Binder variants for a MalT-like TPR protein, mutation by mutation

The target is a MalT-like TPR region domain-containing protein from a Chloroflexota bacterium.

Target sequence: MLEATINATLSSSTATPEMRLIAGSGLALISEQQSRGTSAQAQYAAMQIAQHTFAAFISGDRVLGLLAHTMGSLDQATGHFEDALAFCRKAGYRPELAWTCCDYADMLRERDADGDRAKATSLLDESLAISSELGMRPLMERVLSRREILGA

Starting binder sequence: MSLKGLRAFAALLLVFLIFQAVESGEVDVDDVDEVEDLVEKLSPEKLEELARLSFIKPDDDVSEEDRELINKISKAKDNFALDKKPPEFLKILR

A model of the two together, with the target as the first chain:
Amino acid sequence: MLEATINATLSSSTATPEMRLIAGSGLALISEQQSRGTSAQAQYAAMQIAQHTFAAFISGDRVLGLLAHTMGSLDQATGHFEDALAFCRKAGYRPELAWTCCDYADMLRERDADGDRAKATSLLDESLAISSELGMRPLMERVLSRREILGA
Amino acid sequence: MSLKGLRAFAALLLVFLIFQAVESGEVDVDDVDEVEDLVEKLSPEKLEELARLSFIKPDDDVSEEDRELINKISKAKDNFALDKKPPEFLKILR
Repeated sequence: MLEATINATLSSSTATPEMRLIAGSGLALISEQQSRGTSAQAQYAAMQIAQHTFAAFISGDRVLGLLAHTMGSLDQATGHFEDALAFCRKAGYRPELAWTCCDYADMLRERDADGDRAKATSLLDESLAISSELGMRPLMERVLSRREILGA
Repeated sequence: MSLKGLRAFAALLLVFLIFQAVESGEVDVDDVDEVEDLVEKLSPEKLEELARLSFIKPDDDVSEEDRELINKISKAKDNFALDKKPPEFLKILR
């Protein structure tokens, strides 16, 4: 039902850029969490205006990072996740920072270039510290699962 | 029309977030009518404030109080992100 409302907004010719930003961010998060294959490339193209924004309590750069990761464009994903980290740290948006760290670590684990494993571990440690401090139980469980995969 | 559409979407998103943050309700929002009833209890001033906070542009000045509210809302929203079950956000829509 919410996803259907998001899709209707994205298909509407009268939706504003702000509404498309919010709907697109929601769709990307739902699709990533449920592993649903819609066209990540089309979503990525539509979401370019989200760079360096914070809409619906989500960093637009994190959304772009997730979409680029799904497309297999791992160097583009890296750039977007680094931008999201910088934005969240500067603004003090700690819950989104913690999520960005976790998502970025997932991408680095898949990329597996030199230094990526160590950076992924460092990002997961930061994510765990923030999520533990703030009592973000779903993120804490996700991070601990990721650390087990990397550490084991 | 764009502002009204934005407020409608933001109100829907914020009702789900407020519902979680209150922790008092076990209102099962399996249909849209129950969600709309919850939104009617929010003041217009509150809806406008939350809609404003849902769009932060680069270099906006954000007060400490507003940043704390943003982080509280963002933390509650993130409870929908955990895998293996429908996100808590989607459970509200069932």

Every structure and every change in binding described here was computed, not measured at the bench.

The first variant, carrying L12I and K75R, was built from the starting design. Toward the target, it was predicted to be neither stronger nor weaker, so the start remained the incumbent. Both positions sit on helices of the binder, 12 on the first and 75 on the fourth. Leu12 had only grazed the target's Leu2, whereas Ile12 rested against the target's Met19. At position 75, arginine kept lysine's contact with the target's Leu134. The binder's Val32 lost its hold on the target's Met1. Both swaps preserve the character of the side chain, greasy for greasy and positive for positive, which probably explains the small effect.

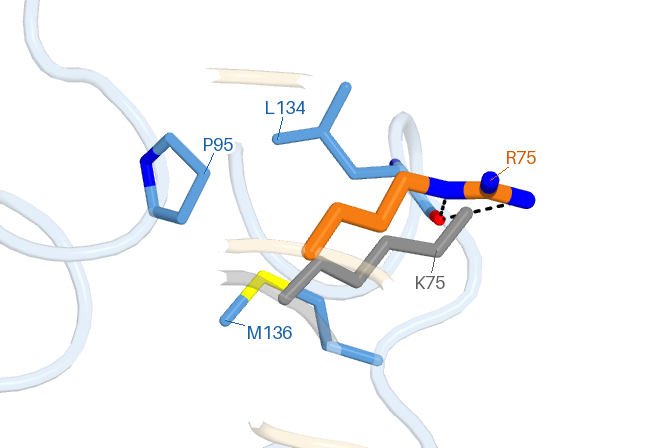
Close-up of K75R, with the old side chain in gray, the new one in orange and target residues Pro95, Leu134 and Met136 in blue. Dashes in these pictures mark polar contacts in a single prediction; the text goes by what most predictions agree on, which may be fewer bonds.

Next came F9W, N71Q and D78M together. Here is the call for the trio: predicted binding was down, and the incumbent stayed. In the incumbent, Phe9 on the first helix nestled against the target's Met19 and Ile22. On the fourth helix, Asn71 hydrogen-bonded to the backbone of the target's Gly92 and touched Pro95, while Asp78 hydrogen-bonded to the target's Trp99 and also lay against Met136. The model offered no trustworthy placement for the variant, so there are no new contacts to compare. One plausible contributor is that methionine's side chain cannot replace aspartate's hydrogen bond to Trp99, but the three mutations cannot be separated.

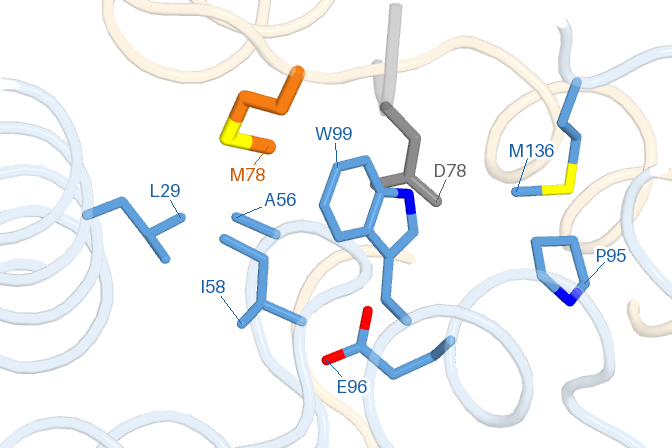
Close-up of D78M, with target residues Leu29, Ala56, Ile58, Pro95, Glu96, Trp99 and Met136.

The next variant combined F9P, L82E and F89R. This binder was predicted to bind more weakly than the incumbent, which was kept. Phe9 was again the residue facing the target's Met19 and Ile22. Leu82, toward the end of the fourth helix, leaned on the target's Pro138, and Phe89 on the fifth helix had no lasting contact. Once more the model could not place the variant reliably. Proline tends to disrupt helices, so F9P is a reasonable suspect, though nothing here isolates it.

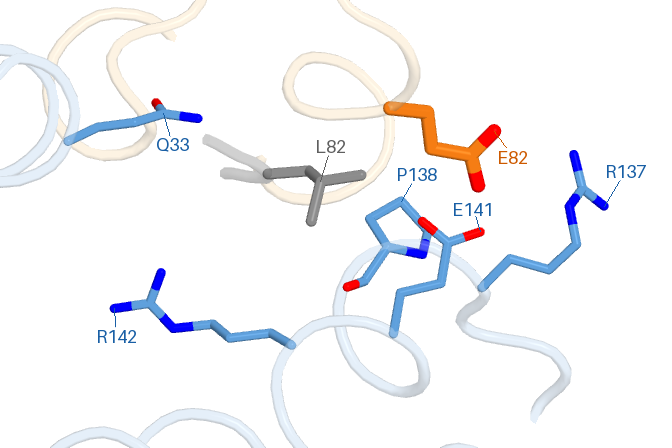
Close-up of L82E, with the variant laid onto the earlier design's pose, near target residues Gln33, Arg137, Pro138, Glu141 and Arg142.

L14V was tried alone. Per the model, it probably left recognition of the target intact, and the incumbent did not change. Position 14 is on the first helix, but neither leucine nor valine there made a steady contact with the target. The binder's Leu50 did pick up the target's Phe57, without a visible benefit. A modest trim of a greasy side chain away from the interface would be expected to matter little.

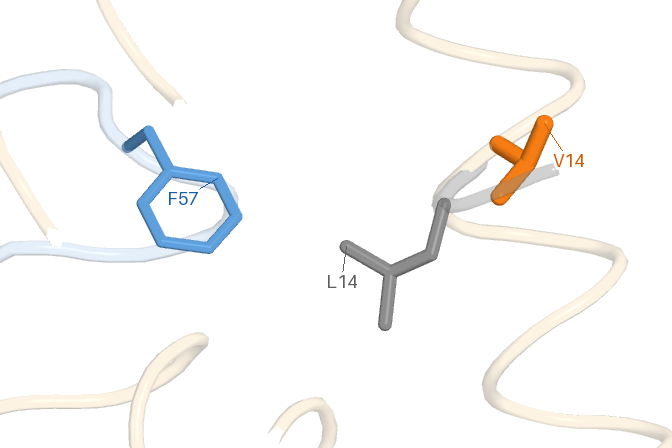
Close-up of L14V, with target residue Phe57.

Another single mutation followed, D83E on the fourth helix. My guess, following the model, is that it left binding unchanged; the incumbent carried on. Neither the aspartate nor the glutamate held a steady contact with the target. The two share the same negative charge and differ by little in length, so a flat prediction is what the chemistry suggests.

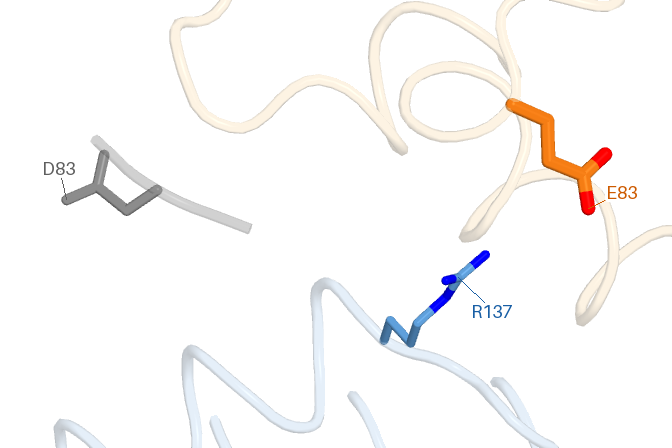
Close-up of D83E, with the old binder laid onto the new pose, near target residue Arg137.

The variant with L82F and L90I was also built from the starting design. Toward the target, it was predicted to be neither stronger nor weaker, and the incumbent held its place. Leu82 touched the target's Pro138, and the bulkier Phe82 did the same. Position 90, on the fifth helix, had no steady contact before or after. Since both mutations keep a hydrophobic side chain, the contact at Pro138 was probably preserved in kind as well as in place.

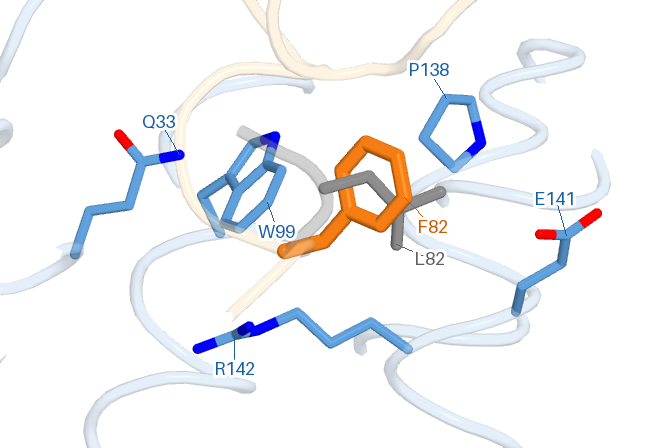
Close-up of L82F, with target residues Gln33, Trp99, Pro138, Glu141 and Arg142.

Attention then moved to the loop after the third helix, with F55L. Here is the call: predicted binding was flat, and the incumbent was retained. Phe55 sat against the target's Glu18 and Ala55, and the leucine settled against the same two residues. The binder's Leu50 gained the target's Phe57. Leucine is smaller than phenylalanine but still greasy, which may be why it served equally well.

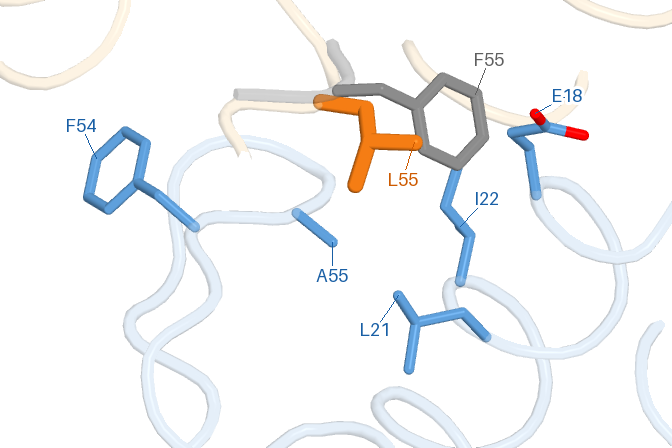
Close-up of F55L, with target residues Glu18, Leu21, Ile22, Phe54 and Ala55.

The same position was then given a valine, F55V. This binder was predicted to bind more strongly than the incumbent, and it became the new one. Val55 still met the target's Glu18 but exchanged Ala55 for Ile22. The binder's Phe9 also reached Glu18, while Val32 let go of the target's Met1. A compact hydrophobic side chain seems to suit the spot beside Ile22, a contact that neither phenylalanine nor leucine made.

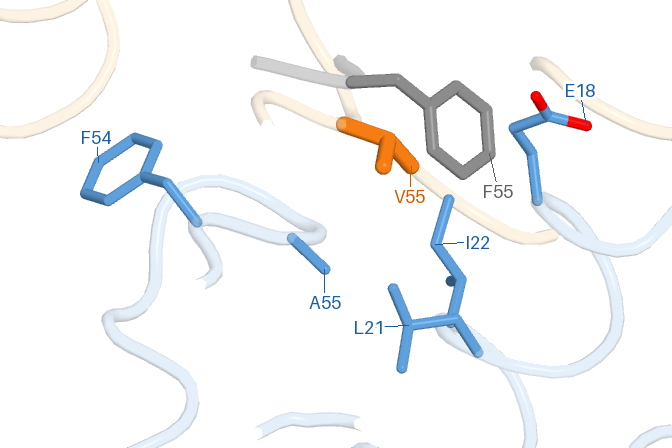
Close-up of F55V, with target residues Glu18, Leu21, Ile22, Phe54 and Ala55.

With Val55 in place, L82E was tested by itself. Per the model, it probably left recognition of the target intact, so the incumbent stayed. Leu82 now lay against the target's Arg137 and Pro138. Glu82 held both and added a salt bridge to Arg137, but it also came close to the target's Glu141, which carries the same charge. Attraction and repulsion may roughly have cancelled. The result also hints that L82E was not the main trouble in its earlier outing with F9P and F89R, although the background had since changed.

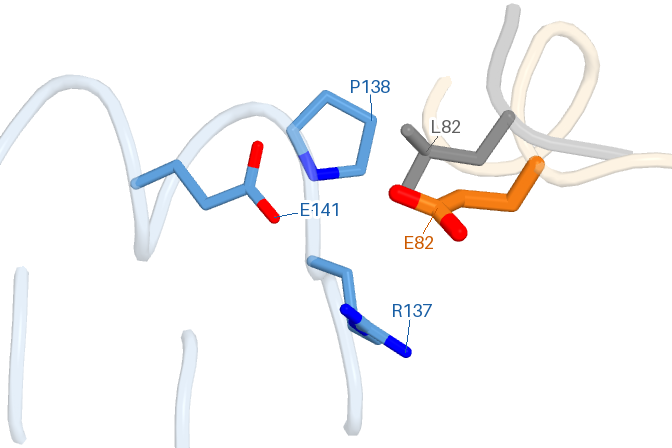
Close-up of L82E, with target residues Arg137, Pro138 and Glu141.

Three mutations came next: E49Q on the third helix, K57R in the loop after it and D78H on the fourth helix. My guess, following the model, is that the set strengthened binding, and all three were carried forward. Position 49 had no steady contact either way. Arg57 brushed the target's Glu18, His52, Thr53 and Phe87, where Lys57 had grazed only His52. His78 kept the hydrogen bond to the target's Trp99 and the contact with Met136, gaining Pro95 and giving up Pro138. Elsewhere, the binder's Pro58 met Phe87 and Lys77 hydrogen-bonded to the backbone of Phe57, while Phe9 lost Glu18. Histidine can pair polar bonding with an aromatic surface, which may suit Trp99, but the credit cannot be divided among the three.

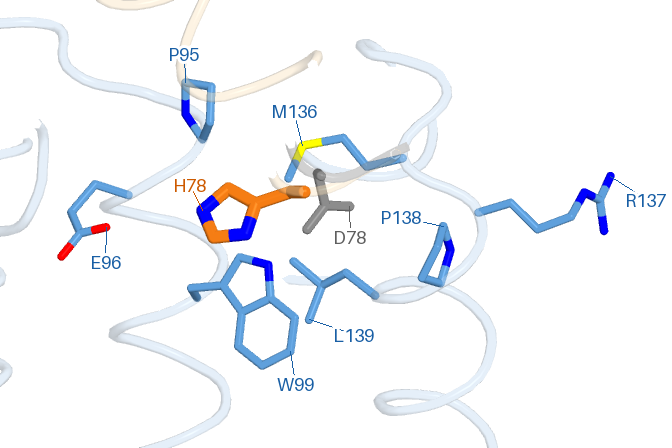
Close-up of D78H, with target residues Pro95, Glu96, Trp99, Met136, Arg137, Pro138 and Leu139.

The Q20A variant was built from that improved design. Toward the target, it was predicted to be the weaker binder, and the incumbent stayed. Gln20, on the first helix, used its side chain to hydrogen-bond to the backbone of the target's Ala56 and also lay against Ile58. Ala20 kept neither contact and only skimmed Leu29. Three neighboring interactions went too: Phe19 with Leu29, Leu53 with Phe57, and the Lys77 hydrogen bond to the backbone of Phe57. Alanine's side chain cannot hydrogen-bond, which probably accounts for part of the loss.

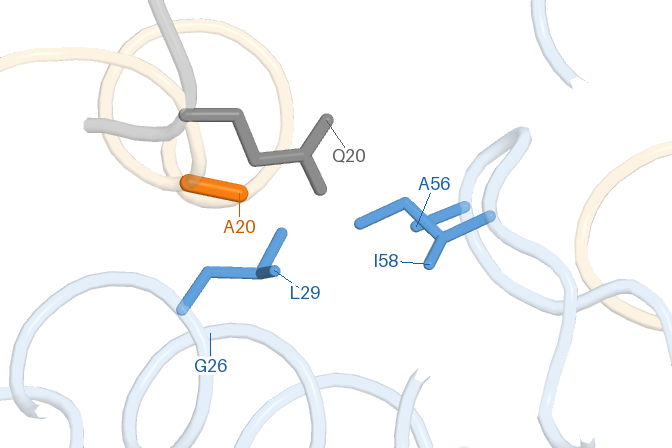
Close-up of Q20A, with target residues Gly26, Leu29, Ala56 and Ile58.

F19A and S74T were then introduced together. Here is the call: predicted binding was up, and the pair joined the incumbent. On the first helix, Phe19 had been set against the target's Leu29, Ile30 and Gln33, and Ala19 merely grazed the last two. On the fourth helix, residue 74 moved from the target's Pro95 as serine to Phe54 and Phe57 as threonine. Lys75 gained a hydrogen bond to the backbone of Leu134, and Asn79 traded one to the backbone of Arg137 for contact with Met136. Threonine's extra methyl group may favor the two phenylalanines, but the contacts do not show why losing Phe19 was tolerated, or which mutation helped.

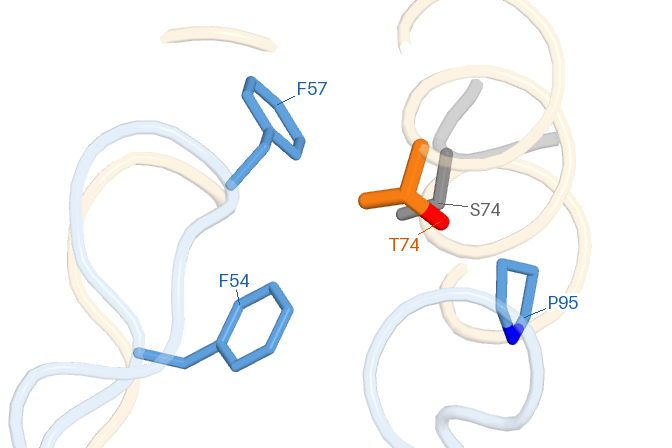
Close-up of S74T, with target residues Phe54, Phe57 and Pro95.

A19L, G25M and R67F formed the next combination. This binder was predicted to bind more weakly than the incumbent, which was kept. Leu19 found the target's Leu2, and Met25, in the loop after the first helix, reached Glu3 and Ile30. Phe67, on the fourth helix, covered the same Gly92 and Tyr93 as the arginine it replaced. Asn79 regained its hydrogen bond to the backbone of Arg137 but lost Met136, and Ile70 lost Phe57. The extra greasy contacts evidently did not compensate in the model, and the drop cannot be pinned on one mutation.

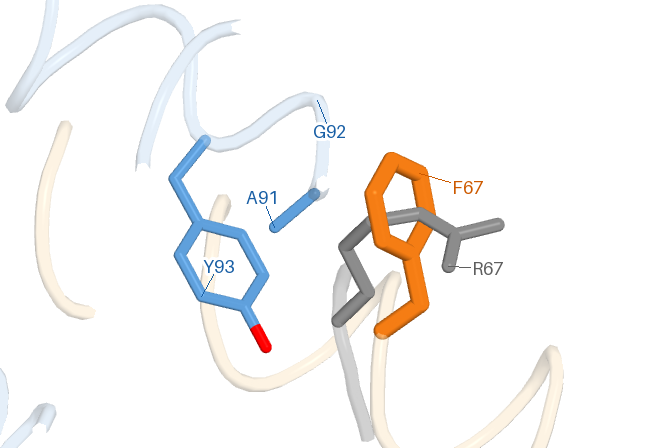
Close-up of R67F, with target residues Ala91, Gly92 and Tyr93.

S54D changed a single residue at the end of the third helix. Per the model, it probably impaired recognition of the target, so the incumbent was untouched. Ser54 and Asp54 both kept the backbone-to-backbone hydrogen bond with the target's Ala56. What disappeared was the contact with the target's Ile22, along with that between Asn79 and Met136. A negative charge is a poor companion for a hydrophobic isoleucine, the likeliest reason for the decline.

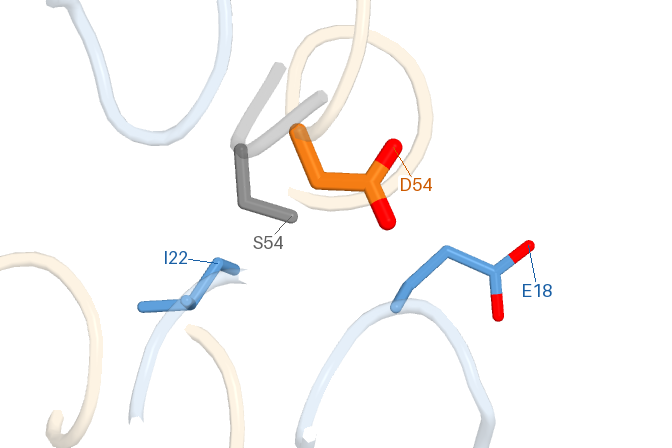
Close-up of S54D, with target residues Glu18 and Ile22.

In the neighboring loop, I56V was tried. My guess, following the model, is that it left binding unchanged, and the incumbent remained. Ile56 paired backbone to backbone with the target's Phe54 and also covered it with its side chain. Val56 kept the pairing but lost the side-chain contact. The surviving backbone bond, which does not depend on the side chain's identity, may be the larger contribution here.

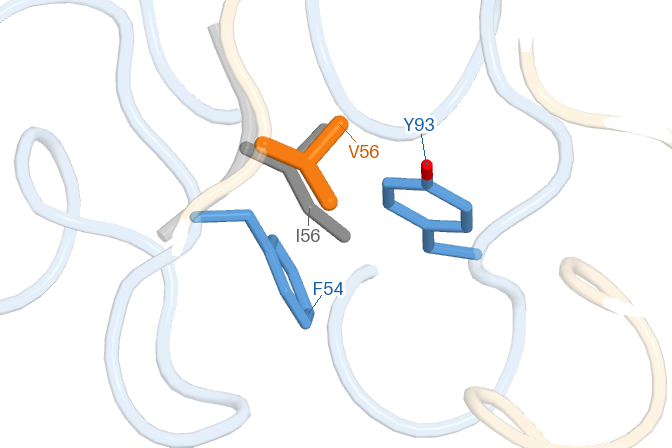
Close-up of I56V, with target residues Phe54 and Tyr93.

The G25R variant was built from the same incumbent. Toward the target, it was predicted to be neither stronger nor weaker, and it was not adopted. Gly25 had only brushed the target's Ile30 and Gln34. Arg25 formed a salt bridge with the target's Glu3 and settled against Ile30, but His78 lost its hydrogen bond to Trp99. The new charge pairing may have been offset by that loss.

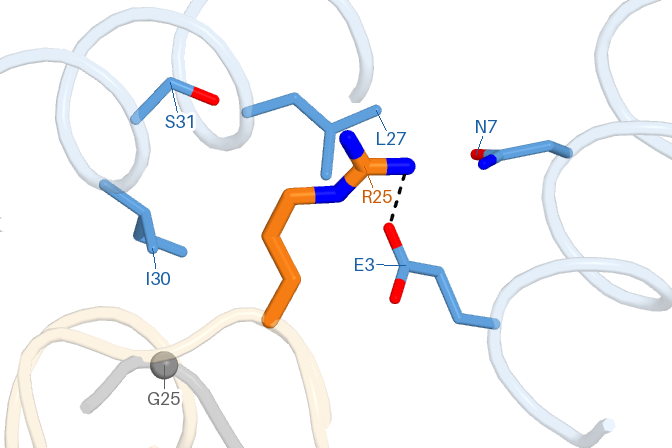
Close-up of G25R, with the old binder laid onto the new pose, near target residues Glu3, Asn7, Leu27, Ile30 and Ser31.

F16S replaced a large aromatic residue in the middle of the first helix. Here is the call: predicted binding was up, and Ser16 was carried forward. Phe16 had pressed against the target's Ile22, Ala23 and Gly26. Ser16 still touched Ile22, and its side chain hydrogen-bonded to the backbone of Ile22 and Gly26. The binder's Leu12 gained Ile22 and Val15 gained Thr5 and Ile6, while Thr74 lost Phe54 and Phe57 and His78 lost Pro95. A small polar side chain probably suits this place because it offers hydrogen bonds that phenylalanine cannot.

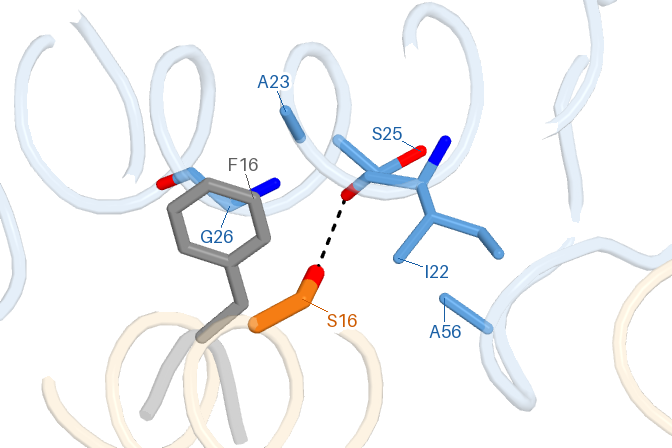
Close-up of F16S, with target residues Ile22, Ala23, Ser25, Gly26 and Ala56.

One helix position further along, L17R was tested. This binder was predicted to bind far more weakly than the incumbent, which was kept. Leu17 rested on the target's Phe57. Arg17 stayed against that ring and even hydrogen-bonded to its backbone, yet Val15 lost Thr5 and Ser16 lost both its contact and its hydrogen bond with Ile22. Placing a positive charge where a greasy side chain met Phe57 was probably costly, and the added hydrogen bond did not make up for it.

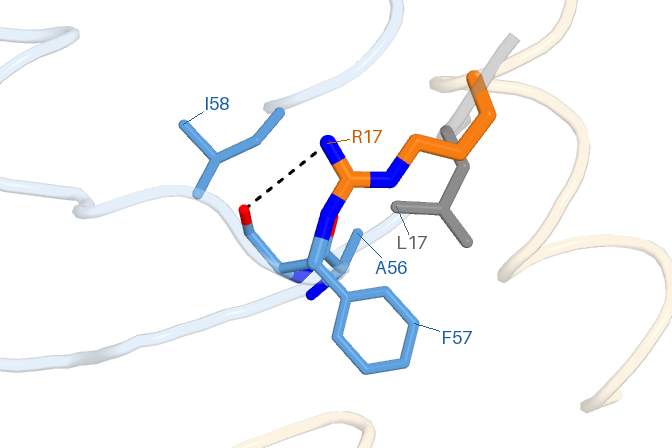
Close-up of L17R, with target residues Ala56, Phe57 and Ile58.

The overall best was therefore the F16S variant, which also carried F19A, E49Q, F55V, K57R, S74T and D78H. It was predicted to bind far more strongly than the starting design.

Final binder sequence: MSLKGLRAFAALLLVSLIAQAVESGEVDVDDVDEVEDLVEKLSPEKLEQLARLSVIRPDDDVSEEDRELINKITKAKHNFALDKKPPEFLKILR

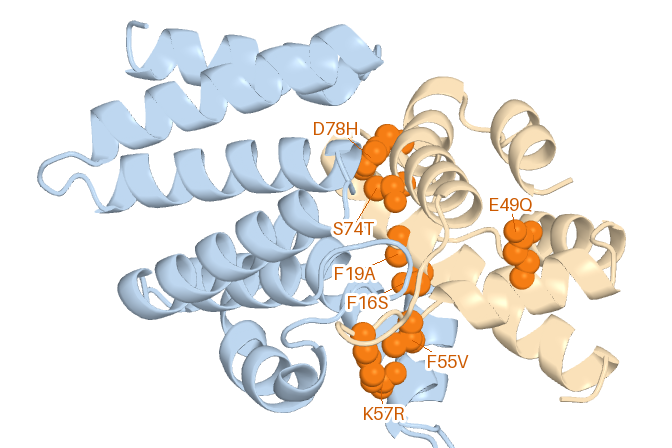
The whole final complex, with the target in pale blue, the binder in pale orange and the side chains that differ from the start as orange spheres.

What does this target want from a binder? Along the first helix, the predictions favor hydrophobic residues at 9, 12, 13 and 17, facing the target's Met19, Ile22 and Phe57. Position 17 should stay uncharged, given the large predicted cost of arginine. Position 16 favors a small polar serine, and position 20 favors glutamine, whose side chain reaches the backbone of the target's Ala56. Replacing Phe9 always coincided with weaker predicted binding, but never in isolation.

In the loop region, the predictions favor valine at 55 and an uncharged serine at 54, beside the target's Ile22. Position 56 accepts isoleucine or valine while its backbone pairs with the target's Phe54.

On the fourth helix, Ile70 and Ile73 cover the target's Phe57, Asn71 bonds to the backbone of Gly92, and His78 bonds to Trp99. Histidine at 78, threonine at 74 and alanine at 19 all arrived in winning combinations, so their separate value is unproven. Position 75 tolerates lysine or arginine, and position 82 tolerates leucine, phenylalanine or glutamate.

The things to avoid are charge against the hydrophobic patches around Ile22 and Phe57, and the loss of side chains that bond to the target's backbone. Contacts alone are no guarantee: new ones sometimes came with flat or weaker predictions, so each gain should be weighed against what neighboring residues give up.